The target is a nucleotidyltransferase family protein from a Caldilineaceae bacterium. The site, approached here by a nanobody, combines helical surface with neighboring loops and mixes acidic and hydrophobic side chains.

Target sequence: MIQENAFAAVLDALNALEIPYMIVGSYASNYWGRPRMTHDADLVVELNASQATDPAQRLADEFHAPDFVIQEAAERGNHFNAIHLDTSFKIDFWLRKQTDYEEICFSRRVLGTMFERKVWLTSAEDIILSKLLWYKMSPVLDRQLQWDCLVDDGVNTTVVNKPKLLERIG

Starting nanobody: QVQLVESGGGLVQAGGSLRLSCAASGFPFDSYHMYWYRQAPGKEREWVAAINKSGDRAEYADSVKGRFTISRDNAKNTVYLQMNSLKPEDTAVYYCYVYQRTSYWGQGTQVTVSA

Computed backbone of the complex, before any changes:
Amino acid sequence: MIQENAFAAVLDALNALEIPYMIVGSYASNYWGRPRMTHDADLVVELNASQATDPAQRLADEFHAPDFVIQEAAERGNHFNAIHLDTSFKIDFWLRKQTDYEEICFSRRVLGTMFERKVWLTSAEDIILSKLLWYKMSPVLDRQLQWDCLVDDGVNTTVVNKPKLLERIG
Amino acid sequence: QVQLVESGGGLVQAGGSLRLSCAASGFPFDSYHMYWYRQAPGKEREWVAAINKSGDRAEYADSVKGRFTISRDNAKNTVYLQMNSLKPEDTAVYYCYVYQRTSYWGQGTQVTVSA
Repeated sequence: MIQENAFAAVLDALNALEIPYMIVGSYASNYWGRPRMTHDADLVVELNASQATDPAQRLADEFHAPDFVIQEAAERGNHFNAIHLDTSFKIDFWLRKQTDYEEICFSRRVLGTMFERKVWLTSAEDIILSKLLWYKMSPVLDRQLQWDCLVDDGVNTTVVNKPKLLERIG
Repeated sequence: QVQLVESGGGLVQAGGSLRLSCAASGFPFDSYHMYWYRQAPGKEREWVAAINKSGDRAEYADSVKGRFTISRDNAKNTVYLQMNSLKPEDTAVYYCYVYQRTSYWGQGTQVTVSA
């Protein structure tokens, strides 16, 4: 897939530069659940503003992600995107927040295989926790409906370590 | 020496159109993606549009999508921004931009959209 080649190029740059990251969002859900087509790519990254130039220079031939954009996102603890200009494929980079929750989730990232490479991903349990926190913000959903929505989102509940998940919730 | 010189800014009524030009020199223009940014008074600089090296693909900020068109003429070393259906919120200094190992900015051209 042309989109997979663009995402793989970003992952190769992060691995080569040893920038800590984890795949989140739809690609992580597909890895742990039922695979389906997705057009969105999301990464959580840990980098400071002084580290912006190297990834920007590695990506500049194919992507829109200049160093001042990365630098400003890192200074604010915000996000930026890299747009693969020849395909319009967009990769969203989320700067890891300095909260206890975000730090613990990042520390629990796992090494997996995607695009014939070793890549870092958020854990299956933390995908479920993230989705539950999103549903908790919805005033109309209850806990059973929230679990059914996770199944509909393609989360494979058979790979989830329920004791680990319950520990993380509680 | 990289130089980017914008032109075509001015005062226009809401709903009107303007076409910006950016003349580029001092680098191999057709080997680089080109960009437009803008900055309104008291606000941060924001990305507006990008065009790839060959000019066959373009990307836009959501706030201008469908109204603005970026294009380039590699024979003339020039990038353009066609701005249609202009709104007062589009009032800003517009900058031509290239990333060549570091950021290079034009001096900017003022666009003012009156109600």

Every structure and ranking here is computed, and none reflects a measured affinity.

In the starting model, CDR1 meets the target loop around D61 and H64, CDR2 covers target I83 through S88, and CDR3 lies against target A56, Q57, A60 and P66 through F68. Each round modifies the incumbent, the best design so far.

Round 1 tries Y35W/R101H. In CDR1, Y35 rests against target H64, while the backbone of R101 in CDR3 hydrogen-bonds to target Q57. The pair ranks far worse, and the complex cannot be modelled confidently. Tryptophan may be too bulky beside H64, though either replacement could be responsible.

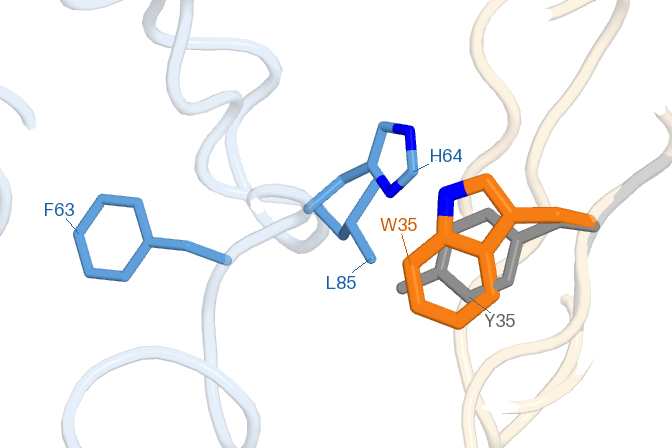
Y35W is laid onto the earlier pose, with the old side chain gray, the new one orange, and target F63, H64 and L85 blue. The close-ups each come from a single predicted structure, whose polar contacts are dashed; the discussion ignores those that don't recur across predictions.

Round 2, E59I/Y97T, changes a CDR2 glutamate that touches target I83 and hydrogen-bonds to target S88, along with a CDR3 tyrosine lying on target P66 and F68. The calculation strongly disfavors it and gives no reliable pose. Threonine may be too short to cover that hydrophobic patch.

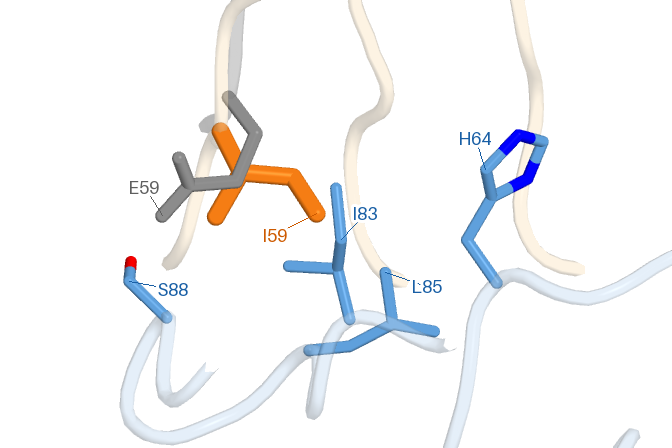
E59I is shown with target H64, I83, L85 and S88.

In round 3, H33N/Y97I alters the same tyrosine and CDR1's H33, which hydrogen-bonds to the target's D61 backbone and touches its L85. This variant ranks worse, with its placement uncertain. Both side chains shrink, so lost packing is a plausible cause.

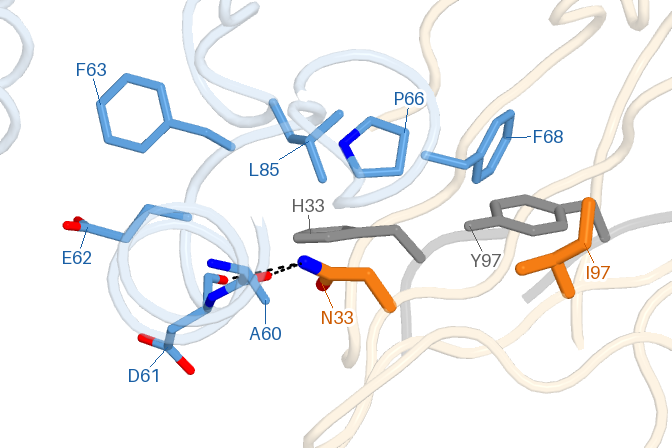
H33N and Y97I appear with target D61, P66, F68 and L85.

Round 4 tests H33L alone, replacing the histidine that contacts target D61 and L85. It ranks better and becomes the incumbent. Leucine lies against target D61, E62, F63 and L85, and binder A50 and E59 now also reach L85, although framework Y37 stops packing against target H64. Broader nonpolar contact seems to be worth more here than the histidine's hydrogen bond.

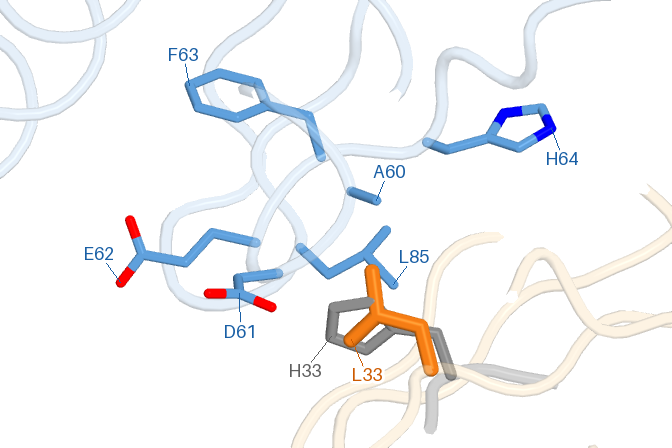
H33L is drawn among target D61, E62, F63 and L85.

Round 5 makes A50I in CDR2, where alanine touches target L85. The replacement is heavily disfavored, and no trustworthy pose emerges. A branched side chain may be hard to accommodate in this particular incumbent.

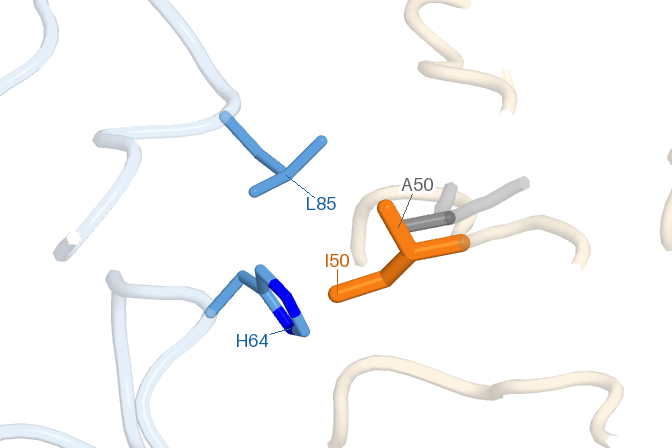
A50I is shown beside target H64 and L85.

Round 6 turns to Y99Q in CDR3. The tyrosine spans target A56, Q57, A60, P66 and D67, hydrogen-bonding to the last. The calculation favors glutamine, which is carried forward. It keeps contact with A56 and A60 and hydrogen-bonds to both the side chain and backbone of D67, while binder S103 gains its own bonds to that aspartate. A slimmer amide probably lets this polar network form, outweighing the loss of binder R101's backbone bond to target Q57.

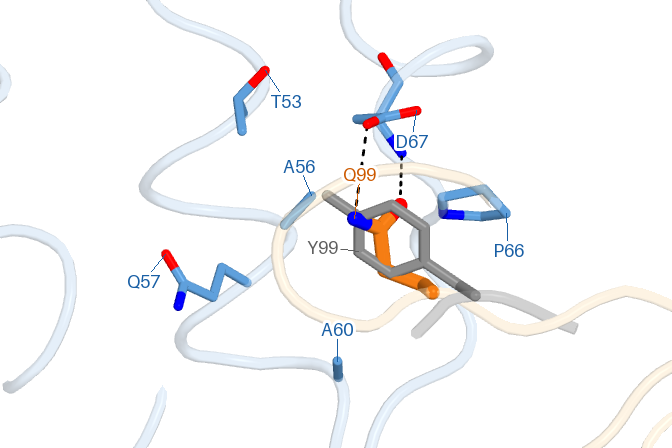
Y99Q appears with target A56, Q57, A60, P66 and D67.

Round 7 combines L33W/Y35L. L33 sits against target D61 through F63 and L85, and Y35 now hydrogen-bonds to the target's F63 backbone besides touching its H64. The result ranks far worse and has no dependable pose. Moving the aromatic bulk from 35 to 33 may spoil the fit to this loop.

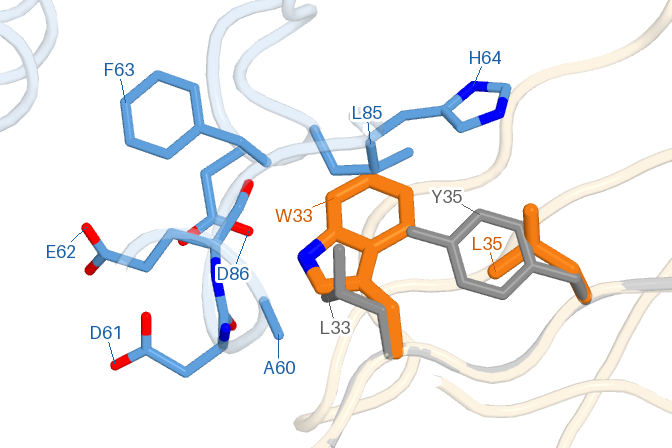
L33W and Y35L are laid onto the earlier pose near target D61, F63, H64 and L85.

In round 8, L33H/A58M exchanges that same loop-facing leucine and a CDR2 alanine with no consistent target contact. It is strongly disfavored, leaving the binding mode unresolved. Giving up leucine's packing probably hurts, but histidine supported a pose at the start, so A58M or the changed background may contribute.

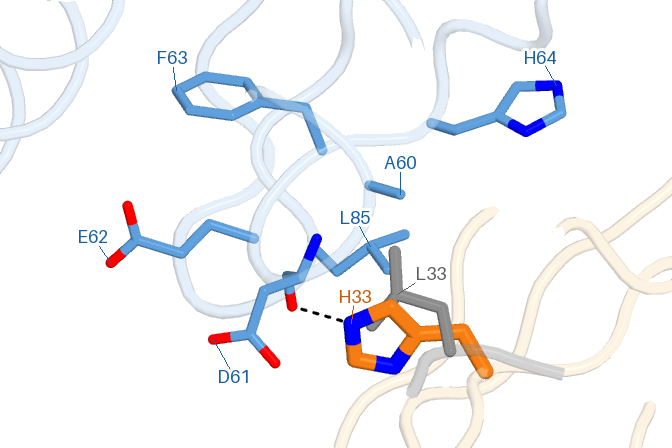
L33H is shown with target D61, E62, F63 and L85.

Round 9 rewrites CDR3 with Q99Y/Q100L/R101D. Q99 bonds to target D67, Q100 grazes target Q57 and A60, and R101 leans on Q57. The triple ranks far worse and cannot be placed with confidence. It plausibly disrupts the D67 network while adding negative charge near an acidic surface.

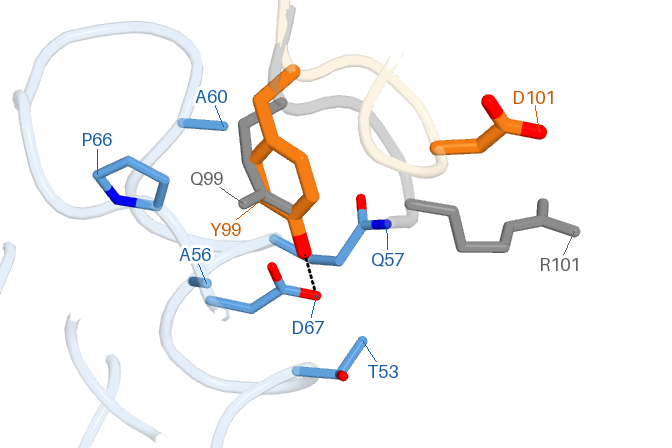
Q99Y and R101D are drawn with target Q57, A60 and D67.

Round 10 brings R57K/R101T. Binder R57, in CDR2, touches target D86 and hydrogen-bonds to its backbone, while R101 contacts target Q57. The pair ranks better and takes over as incumbent. Lysine still touches D86 without that bond, threonine still meets Q57, and binder T102 gains a hydrogen bond to target D67. That addition may help, but neither replacement is tested separately.

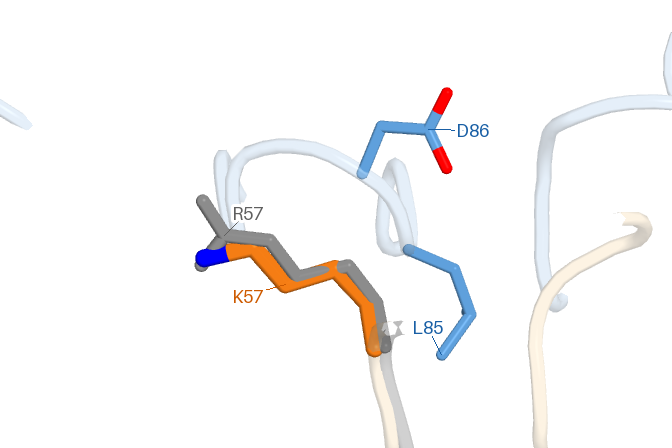
R57K is shown near target L85 and D86.

Round 11, L33S/K57R, changes the leucine against target D61 through F63 and L85, and the lysine against target D86. The calculation disfavors it sharply, with no convincing pose. Since arginine served in earlier incumbents, the likelier cause is serine, too small and polar to supply leucine's packing.

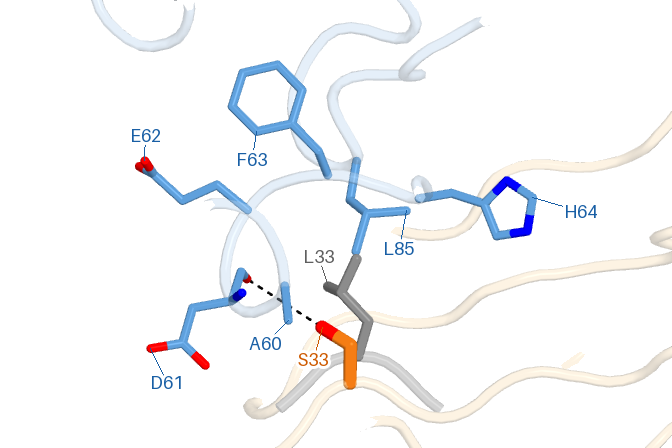
L33S appears among target D61, E62, F63 and L85.

Round 12 introduces Y97M/T102G, replacing the ring on target P66 and F68 and the threonine bonded to target D67. This is favored, and both replacements stay. Methionine holds the same patch, while glycine only brushes D67. Binder Q99 picks up target P66 and binder S103 picks up target F68, although Q99 loses its bond to the D67 side chain and binder E59 its bond to target S88. A flexible methionine and a more pliable loop may let CDR3 settle better.

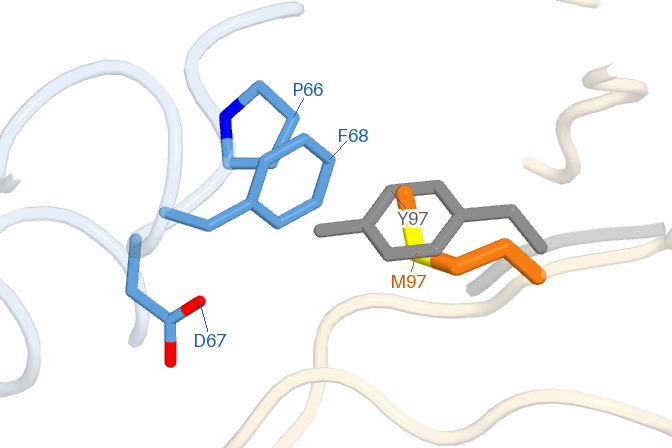
Y97M is drawn with target P66, D67 and F68.

Round 13 tests Y32F/I51K/N52Y. Y32 in CDR1 touches target A60; in CDR2, I51 skims target L85, and N52 contacts L85 and hydrogen-bonds to target D86. The variant ranks far worse, without a credible pose. Tyrosine may not fit the asparagine's niche, and lysine at a normally inward-facing position could disturb CDR2.

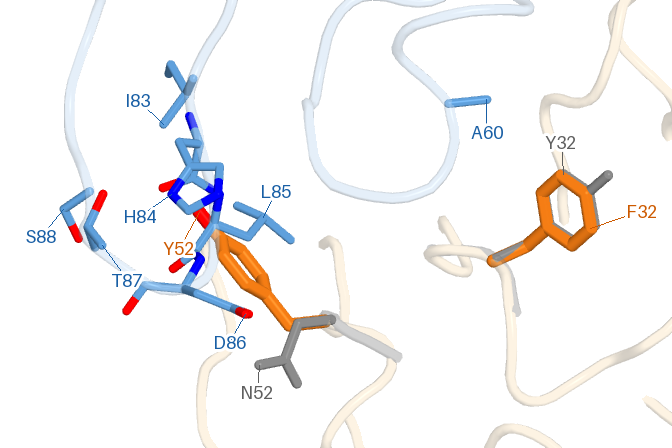
N52Y and Y32F are laid onto the earlier pose with target A60, L85 and D86.

Round 14 repeats A50I, with the alanine now only just reaching target H64 and L85. The ranking is essentially unchanged, so the incumbent stays. Isoleucine packs against both residues, but binder Y32, L33 and K57 lose contact with target A60, L85 and D86, respectively. Gains and losses may cancel. The contrast with round 5 shows that a replacement's effect depends on the surrounding sequence.

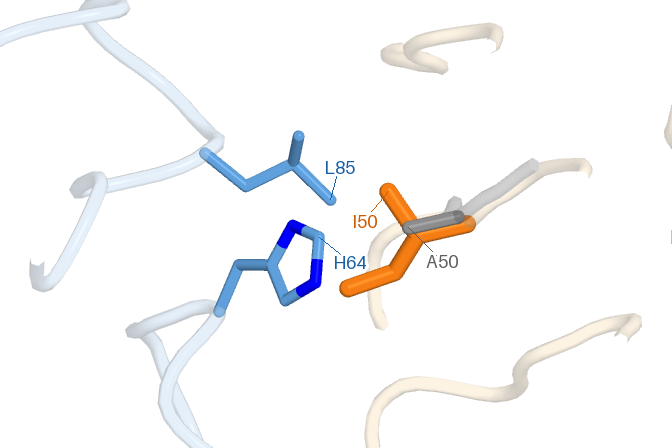
A50I appears next to target H64 and L85.

In round 15, Q99F replaces the glutamine that touches target A56, A60, P66 and D67 and bonds to the D67 backbone. It ranks far worse. Phenylalanine covers all those residues and target Q57 too, but makes no hydrogen bond. Together with round 6, this suggests that polar pairing matters more than coverage here.

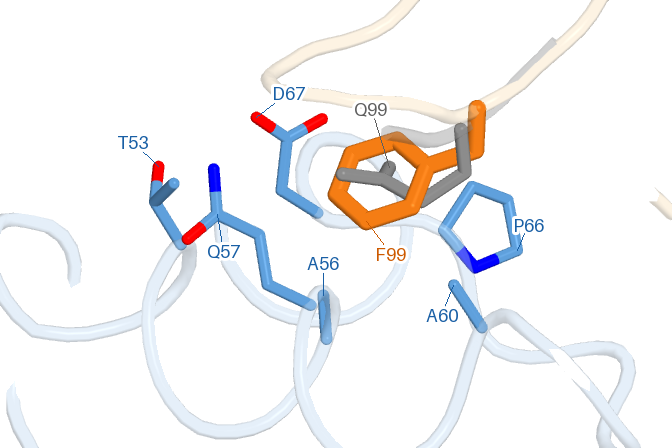
Q99F is shown with target A56, Q57, A60, P66 and D67.

Round 16 combines Y32L/A50I/E59M. Y32 touches target A60, A50 lies at the edge of target H64 and L85, and E59 hydrogen-bonds to H64 while contacting target I83 and L85. The calculation favors the combination, making it the incumbent. L32 keeps A60, I50 packs against H64 and L85, and M59 covers I83 and L85. Binder L33 gives up L85 but gains a backbone-to-backbone bond with A60, and binder Y35 now hydrogen-bonds to H64. Methionine plausibly suits this hydrophobic patch better than a carboxylate, though the individual contributions are unresolved, and A50I alone was neutral.

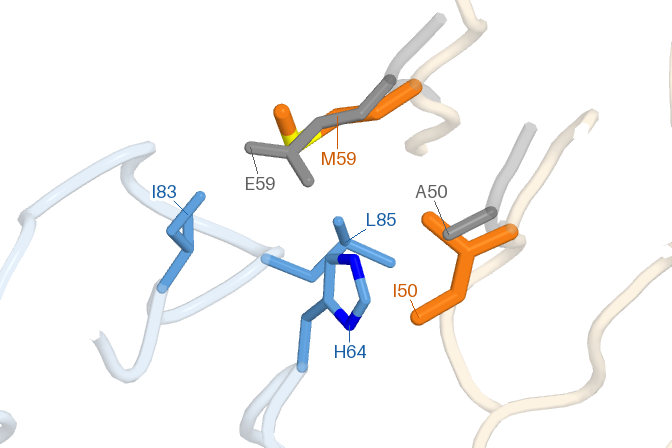
E59M and A50I are drawn with target H64, I83 and L85.

The best design overall is this one, carrying Y32L/H33L/A50I/R57K/E59M/Y97M/Y99Q/R101T/T102G. It ranks far better than the start, and its interface is predicted with confidence.

Final nanobody: QVQLVESGGGLVQAGGSLRLSCAASGFPFDSLLMYWYRQAPGKEREWVAIINKSGDKAMYADSVKGRFTISRDNAKNTVYLQMNSLKPEDTAVYYCMVQQTGSYWGQGTQVTVSA

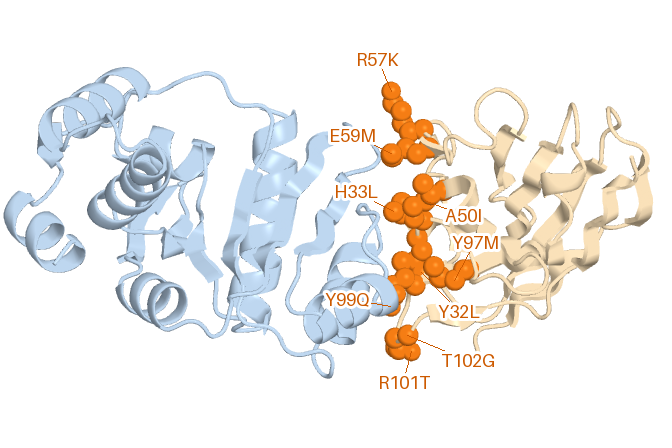
The whole final complex shows the target in pale blue and the binder in pale orange, with side chains that differ from the start as orange spheres.

The predictions favor a binder that covers this target's hydrophobic patches while hydrogen-bonding to its aspartates. The clearest preferences, each isolated by a single replacement, are leucine at 33 against target D61 through F63 and glutamine at 99 against target D67, where binder S103 joins in. Support is less direct for methionine at 97 over target P66 and F68, methionine at 59 over target I83 and L85, and leucine at 32 beside target A60. Binder Y35 and N52 remain as hydrogen-bonding partners for target H64 and D86, and isoleucine at 50 suits only some backgrounds.

The predictions argue against an aromatic ring at 99. Judging only from combined replacements, they also discourage small polar or very bulky residues at 33, short branched ones at 97, an acidic residue at 101, and giving up Y35 or N52.